# Fitting a nanobody to the helices of FliT

The helical surface of FliT, a flagellar protein from Pseudomonadota, mixes hydrophobic side chains with acidic and basic ones. A binder has to cover the oily patches without stranding the neighboring charges away from water or a partner. The binder here is a 125-residue nanobody. All structures and binding outcomes are computed, not measured.

Target sequence: MNSLELISLYENVAVITGNMLEAARSGNWELLEQLENDCSSRVQTIRESEIPFDLPADMRDKKVRIIKKILADDKEIRDITEPWMAQLSDLMKNSSTNRKLSNAYGAGSSA

Starting nanobody: QVQLVETGGGLVQTGGSLRLSCKASGRTDDINKMGWFRQAPGKERDFVAKISFRYGIITYADSVKGRFTISRDNASNMVYLLMNNLKPEDTAVYYCAAAVNKGTDGKYPEDYDYWGQGTQVTVSS

The predicted pose of the binder on its target:
Amino acid sequence: MNSLELISLYENVAVITGNMLEAARSGNWELLEQLENDCSSRVQTIRESEIPFDLPADMRDKKVRIIKKILADDKEIRDITEPWMAQLSDLMKNSSTNRKLSNAYGAGSSA
Amino acid sequence: QVQLVETGGGLVQTGGSLRLSCKASGRTDDINKMGWFRQAPGKERDFVAKISFRYGIITYADSVKGRFTISRDNASNMVYLLMNNLKPEDTAVYYCAAAVNKGTDGKYPEDYDYWGQGTQVTVSS
């Protein structure tokens, strides 16, 4: 893999994370999951193929900018999705059936 | 390598409830998705539920939606399947599965890299 191919892989991930953020903002959880699966596959390709160093300085700067955008999108998506997951956990704790589950989990949840 | 161990199976009457547990151990850092599948005698493994780890997205098979709940405890590497309002057609061996380093749908058995040995759930009439 050469430097242009590597940068293109990062650019493709950034496009996908932008689309993931829009899906999260729209509450389109099915689309968000489909895009996350595609994103994970492309990140795996980068991990398997990336040469650790020897990028030209301009390519290294571009890679850093792309990674920052990806991480910012990821953070925004998690900020949107984490409150929903916390609400589900609380609902499970409050039902009579969920009291048994809460006893199984409860030692970790308050600390 | 990842090891998965299911517990919580058993015999229950129609309308009853069971909670299945799956403990993941070993090299668990790379797990990105865990799911439950079930296999009735003479049938293929069918998707039941999954949870993706990055954003906590949960998906259920239509046949269990509203009756089953998947949840995850990050601190203990446990994934649970709470099964309510059980029916005889839910009778199967239930398998926990984990996917590492893959960007796949997670609704198919081939999407997963590691499997537990399974736990029997039997729902009597």

Numbering runs sequentially along each chain, with no antibody scheme. Mutations are always in the binder, and each variant is built on the best design so far.

## Ile57→Asn/Asn101→Gln/Asp105→Ala

Ile57, in CDR2, rests against the target's Leu32 and Glu33. In CDR3, Asn101 has no steady partner and Asp105 grazes target Glu33 and Asn37. Should the binder carry these mutations, its predicted affinity will fall.

The modeled complex has no reliable arrangement. A polar amide may be a poor neighbor for target Leu32, but the three effects cannot be separated.

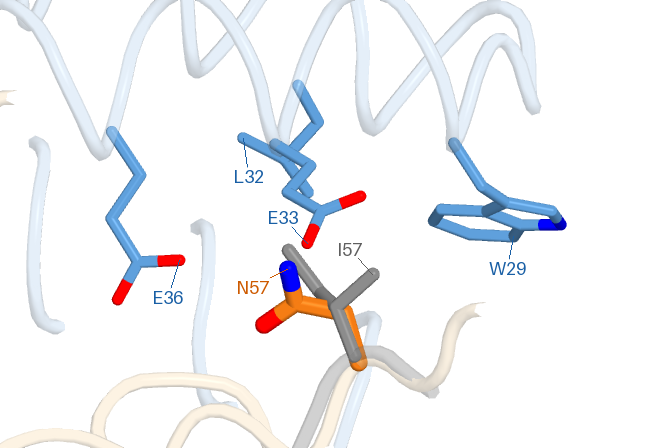
Ile57→Asn laid onto the earlier pose near target Trp29, Leu32, Glu33 and Glu36, with the old side chain gray, the new one orange and target residues blue. Only one of the repeated predictions is pictured each time, with dashes for its possible hydrogen bonds; the text goes by what most predictions agree on, which may be fewer bonds.

## Tyr55→Lys

Tyr55, in CDR2, lies against target Met20, Glu36, Asp74, Ile77 and Arg78, and hydrogen-bonds to Asp74. What Tyr55→Lys produces is much weaker predicted binding.

No dependable pose emerges. Despite the nearby acids, a flexible, charged lysine probably cannot replace a ring that covers nonpolar surface while presenting a hydroxyl.

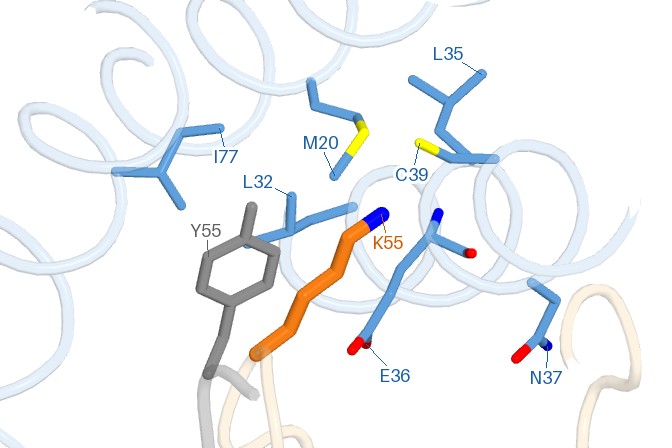
Tyr55→Lys laid onto the earlier pose, with target Met20, Leu32, Glu36 and Ile77.

## Ile57→Val

This mutation trims a carbon from the side chain touching target Leu32 and Glu33. For this variant, computed affinity stays about level, and the starting design remains the best so far.

Valine keeps both contacts, suggesting that the extra carbon contributes little.

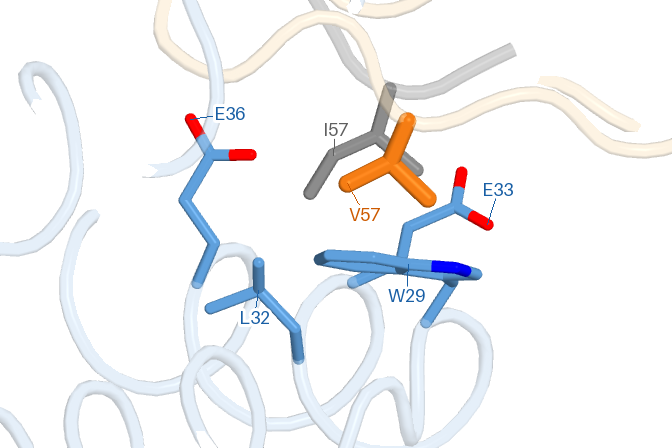
Ile57→Val beside target Trp29, Leu32, Glu33 and Glu36.

## Ser52→Phe/Gly103→Thr

Ser52 brushes target Glu36, while Gly103 skims target Asn37, Ser40 and Ser41. Relative to the best design so far, the variant is predicted to bind far worse.

Its placement is uncertain. Both mutations add bulk close to the target helix, so crowding at either position is plausible.

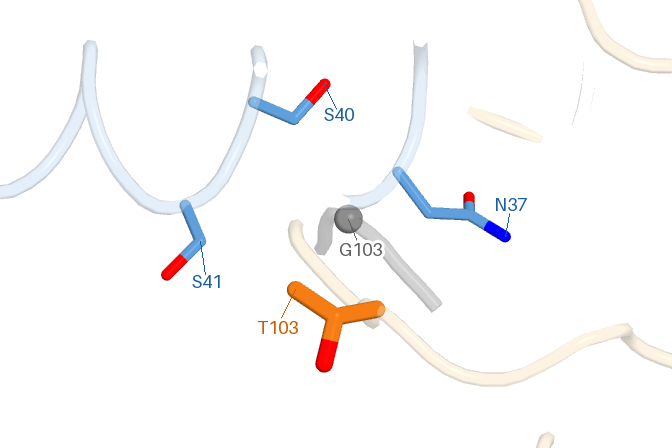
Gly103→Thr beside target Asn37, Ser40 and Ser41.

## Ile58→Leu/Asn101→Gln

Ile58 leans on target Met85, and Asn101 makes no lasting contact. With this pair, the binder's modeled hold tightens, and the variant becomes the best design so far.

Leu58 only grazes target Trp84, Met85 and Leu88, and Gln101 finds no partner. Elsewhere, binder Ser52 gains a hydrogen bond to target Glu33 and framework Leu82 meets target Asn98, while binder Tyr55 loses its packing against target Asp74. A small shift in seating may explain the gain better than either new side chain's contacts.

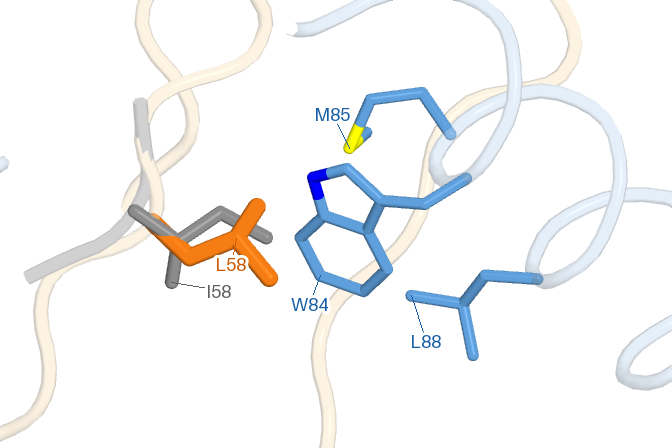
Ile58→Leu beside target Trp84, Met85 and Leu88.

## Tyr55→Asp

Tyr55 now contacts target Met20, Leu32, Glu36, Ile77 and Arg78, with a hydrogen bond to Asp74 and a backbone one to Thr81. Engineered into the best design so far, aspartate greatly loosens predicted binding.

The complex has no trustworthy pose. A carboxylate could be repelled by target Glu36 and Asp74, but since lysine also fares badly, loss of the ring is the likelier shared cause.

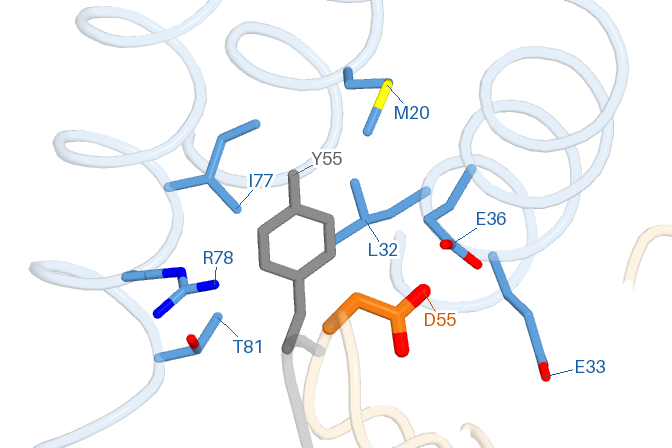
Tyr55→Asp laid onto the earlier pose, with target Met20, Leu32, Glu36, Ile77, Arg78 and Thr81.

## Tyr55→Gly/Gly56→Ser/Ile57→Arg

Tyr55 occupies the pocket around target Met20 and Ile77, Gly56 lightly touches target Met85, and Ile57 covers target Leu32 and Glu33. Should the binder carry all three mutations, its expected affinity will fall steeply.

No clear binding geometry results. Emptying the tyrosine's pocket could be enough, although the other mutations may contribute.

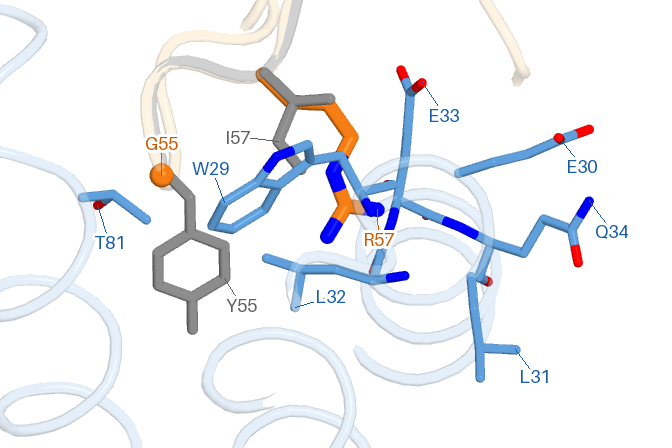
Tyr55→Gly and Ile57→Arg laid onto the earlier pose, with target Trp29, Leu32, Glu33 and Thr81.

## Thr104→Leu

Thr104, in CDR3, makes a backbone hydrogen bond with target Asn37. What leucine produces here is essentially unaltered predicted binding, and it is not carried forward.

Leu104 makes only glancing contact with that asparagine. Neither the bond nor the threonine side chain appears essential.

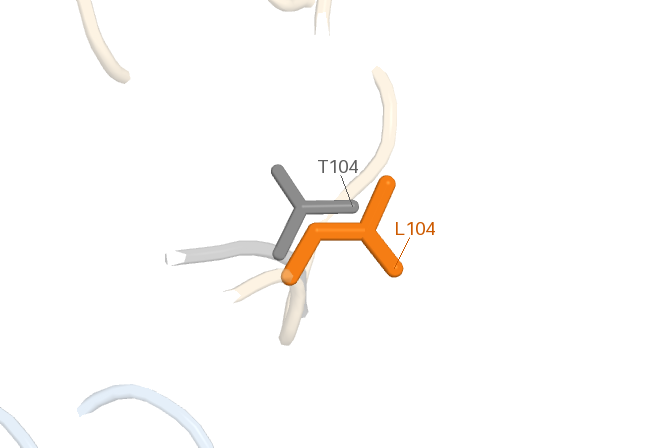
Thr104→Leu, with no target residue close enough to be drawn.

## Lys102→Pro

The binder's Lys102 sits near target Arg47, which is also positively charged. For the proline variant, predicted affinity rises, making it the best design so far.

Pro102 settles against target Ser40 and Gln44, and binder Gly103 gains a backbone hydrogen bond to Ser40. Binder Arg54 no longer crowds target Arg78, though binder Asn84 loses a hydrogen bond to target Ser102. Relief of charge repulsion is a likely contributor, perhaps helped by the new packing.

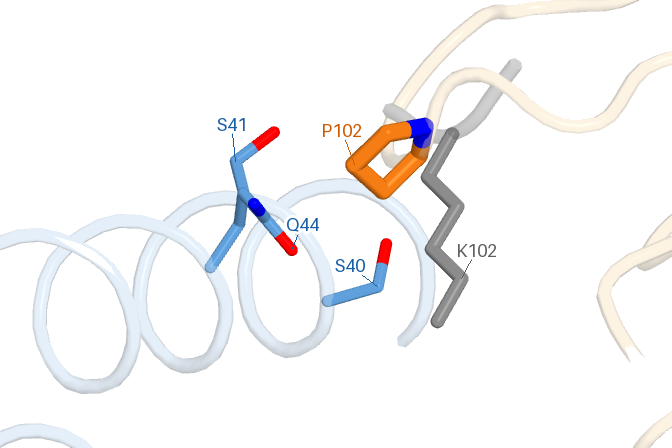
Lys102→Pro beside target Ser40, Ser41 and Gln44.

## Leu58→Thr/Gln101→Arg/Gly103→Ser

Leu58 brushes target Met85, Leu88, Ser109 and Ser110. Gln101 has no regular partner, and Gly103 bonds through its backbone to target Ser40. Relative to the best design so far, this combination is predicted to bind worse.

Thr58 hydrogen-bonds to the backbone of target Ser109, Arg101 stays unpaired, and Ser103 packs against target Ser40 in place of the bond. Binder Arg54 again approaches target Arg78. The new polar contact may not repay these changes, but no single cause is isolated.

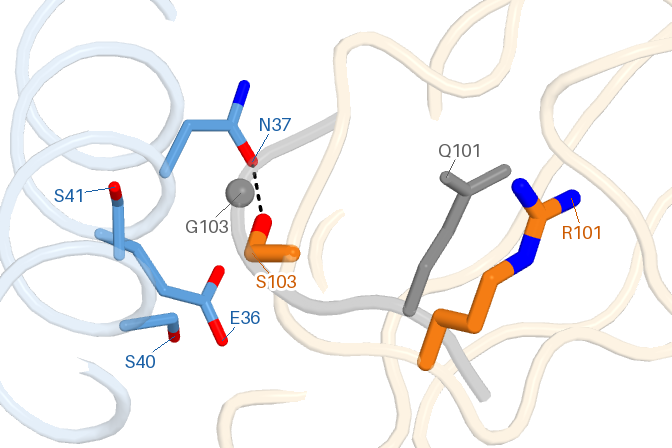
Gly103→Ser and Gln101→Arg, with target Glu36, Asn37, Ser40 and Ser41.

## Lys33→Pro/Lys50→Arg/Pro102→Glu

Binder Lys33, in CDR1, hydrogen-bonds to target Asn37. Lys50 forms a salt bridge with target Glu33, and Pro102 rests on target Ser40 and Gln44. With these mutations, the predicted hold loosens sharply.

The binder has no convincing pose. Proline removes a hydrogen-bond donor and restricts the backbone, while arginine keeps its charge but changes shape. Either could mask any attraction between Glu102 and target Arg47.

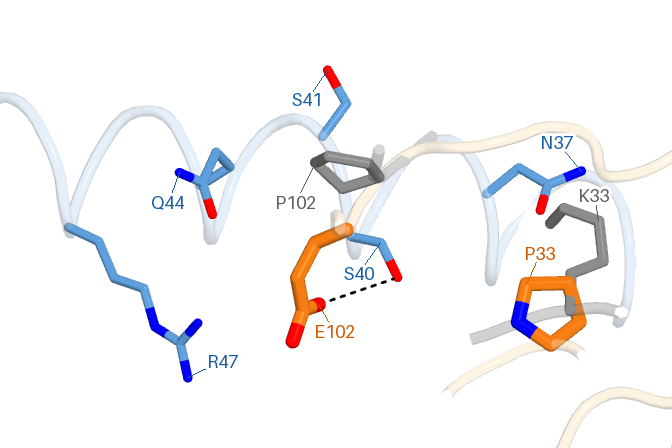
Pro102→Glu and Lys33→Pro, with target Asn37, Ser40, Gln44 and Arg47.

## Gly56→Leu/Asp105→Tyr

Gly56 skims target Met85 and Ser110, and Asp105 skims target Glu33 and Asn37. Engineered into the best design so far, these larger residues loosen modeled binding.

Leu56 packs against target Thr81, Glu82 and Met85, and Tyr105 against target Gln34. Binder Arg19 and Leu58 gain contacts with target Lys93 and Met85, respectively. However, binder Gly103 and Thr104 lose their backbone bonds to target Ser40 and Asn37. The added bulk may shift the binder into a poorer fit despite the new contacts.

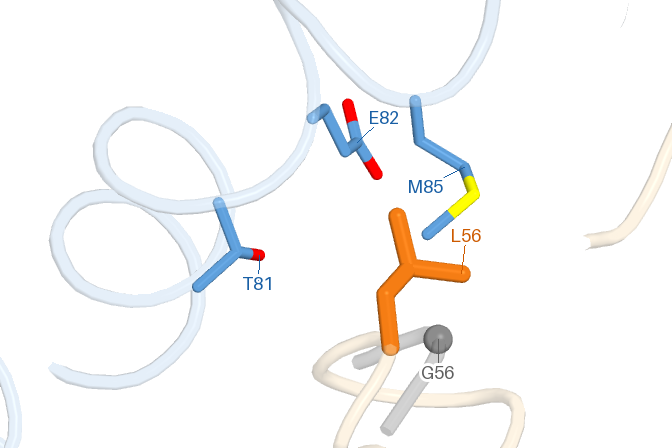
Gly56→Leu beside target Thr81, Glu82 and Met85.

## Ile51→Arg/Arg54→Tyr

Ile51 makes slight contact with target Met85. Arg54 lies along target Glu36 and forms a salt bridge with Asp74. Should the binder carry this pair, its computed affinity will drop sharply.

The pose is unresolved. Losing the salt bridge is one plausible cause, and putting a charge at a normally inward-facing hydrophobic position is another.

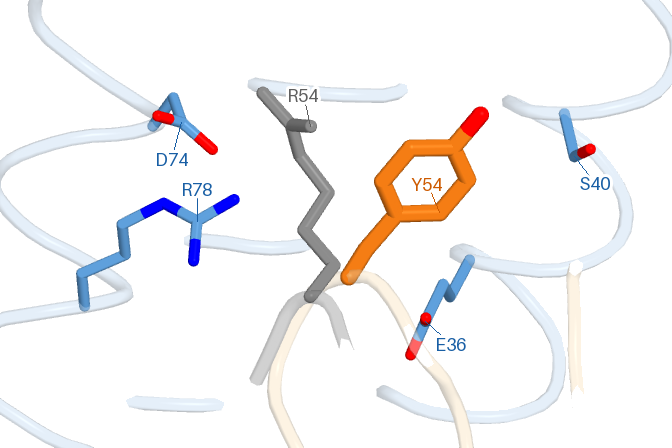
Arg54→Tyr beside target Glu36, Ser40, Asp74 and Arg78.

## Ile57→Leu

Ile57 now touches target Trp29 as well as Leu32 and Glu33. What its isomer produces is about the same predicted binding, so isoleucine stays.

Leu57 keeps these partners, and binder Leu58 settles onto target Met85. As with valine, hydrophobic character seems to matter more than exact branching.

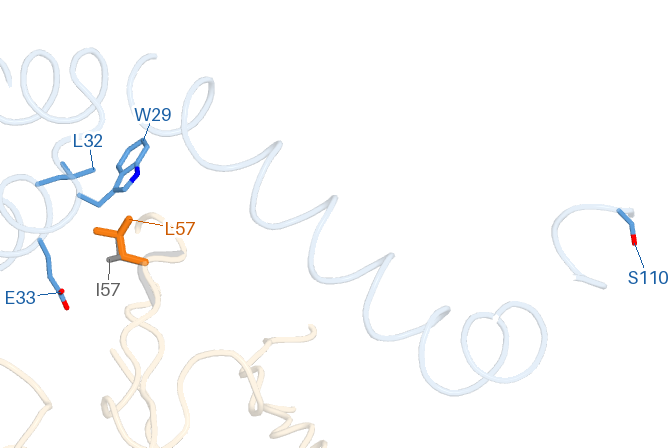
Ile57→Leu beside target Trp29, Leu32, Glu33 and Ser110.

## Ile51→Leu/Arg54→Asn/Asp105→Asn

Ile51 grazes target Met85, Arg54 contacts target Glu36 and pairs with Asp74, and Asp105 lies loosely by target Glu33 and Asn37. For this variant, predicted affinity falls a long way.

Binder Leu51 and Leu58 pack against target Met85, Asn54 hydrogen-bonds to target Glu36 and Arg78, and Asn105 keeps the same light contacts. The salt bridge disappears, as do binder Tyr55's contact with target Leu32 and binder Gly103's bond to target Ser40. Both variants lacking Arg54 fare badly, suggesting that its charge matters, though both also change Ile51.

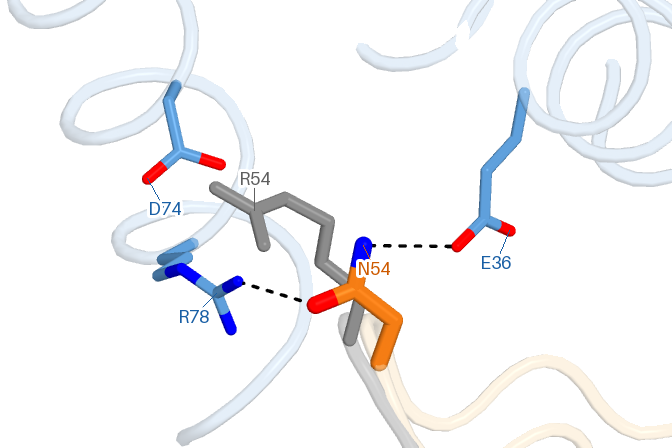
Arg54→Asn beside target Glu36, Asp74 and Arg78.

## Ile57→Val/Ala99→Leu/Pro102→Gly

Ile57 covers target Trp29, Leu32 and Glu33, Ala99 has no steady target contact, and Pro102 sits on target Ser40 and Gln44. Relative to the best design so far, this variant is predicted to bind better, and it is kept.

Val57 retains the same partners, Leu99 gains none, and Gly102 only brushes the proline's former neighbors. Binder Thr59, Gly103 and Thr104 lose hydrogen bonds to target Glu33, Ser40 and Asn37, respectively. The contacts do not explain the gain. Valine alone was neutral earlier, so a change in CDR3 shape is possible but unproven.

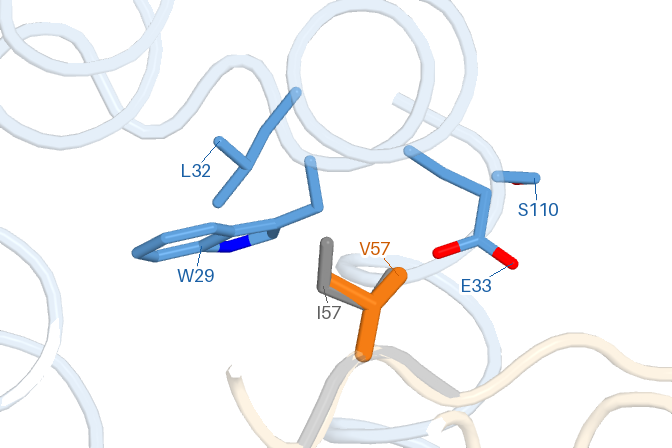
Ile57→Val beside target Trp29, Leu32, Glu33 and Ser110.

## The resulting design

This last variant is the overall best, carrying Ile57→Val/Ile58→Leu/Ala99→Leu/Asn101→Gln/Lys102→Gly. Its predicted binding is far better than the starting design's, and its interface is modeled with confidence.

Final nanobody: QVQLVETGGGLVQTGGSLRLSCKASGRTDDINKMGWFRQAPGKERDFVAKISFRYGVLTYADSVKGRFTISRDNASNMVYLLMNNLKPEDTAVYYCAALVQGGTDGKYPEDYDYWGQGTQVTVSS

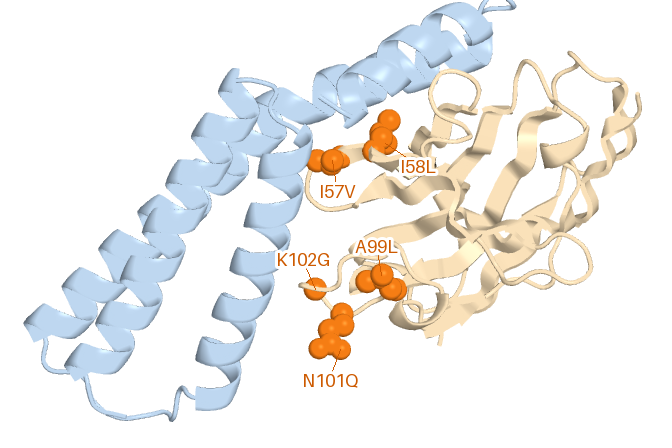
The whole final complex, with the target pale blue, the binder pale orange and side chains that differ from the start as orange spheres.

## What FliT wants from a binder

The predictions favor an interface centered on CDR2. Binder Tyr55 has the clearest support, with its ring among target Met20, Leu32 and Ile77 and a hydrogen bond to Asp74. Position 57 suits an aliphatic side chain against target Trp29 and Leu32, whether valine, isoleucine or leucine.

Around this core, the favored design pairs binder Arg54 with target Asp74, Lys50 and Ser52 with target Glu33, and Lys33 with target Asn37, although none is tested alone. The framework adds contacts that no mutation probes: binder Thr69, Ser71 and Leu82 gather around target Met92, Arg19 bonds to its backbone, and Asp73 pairs with target Lys93.

At binder position 102, near target Arg47, the predictions favor a compact, uncharged residue over lysine. They argue against replacing Tyr55 with a charged residue and, more tentatively, against removing Arg54 or enlarging Gly56 or Gly103. Extra contacts alone are a poor guide to predicted binding at this site.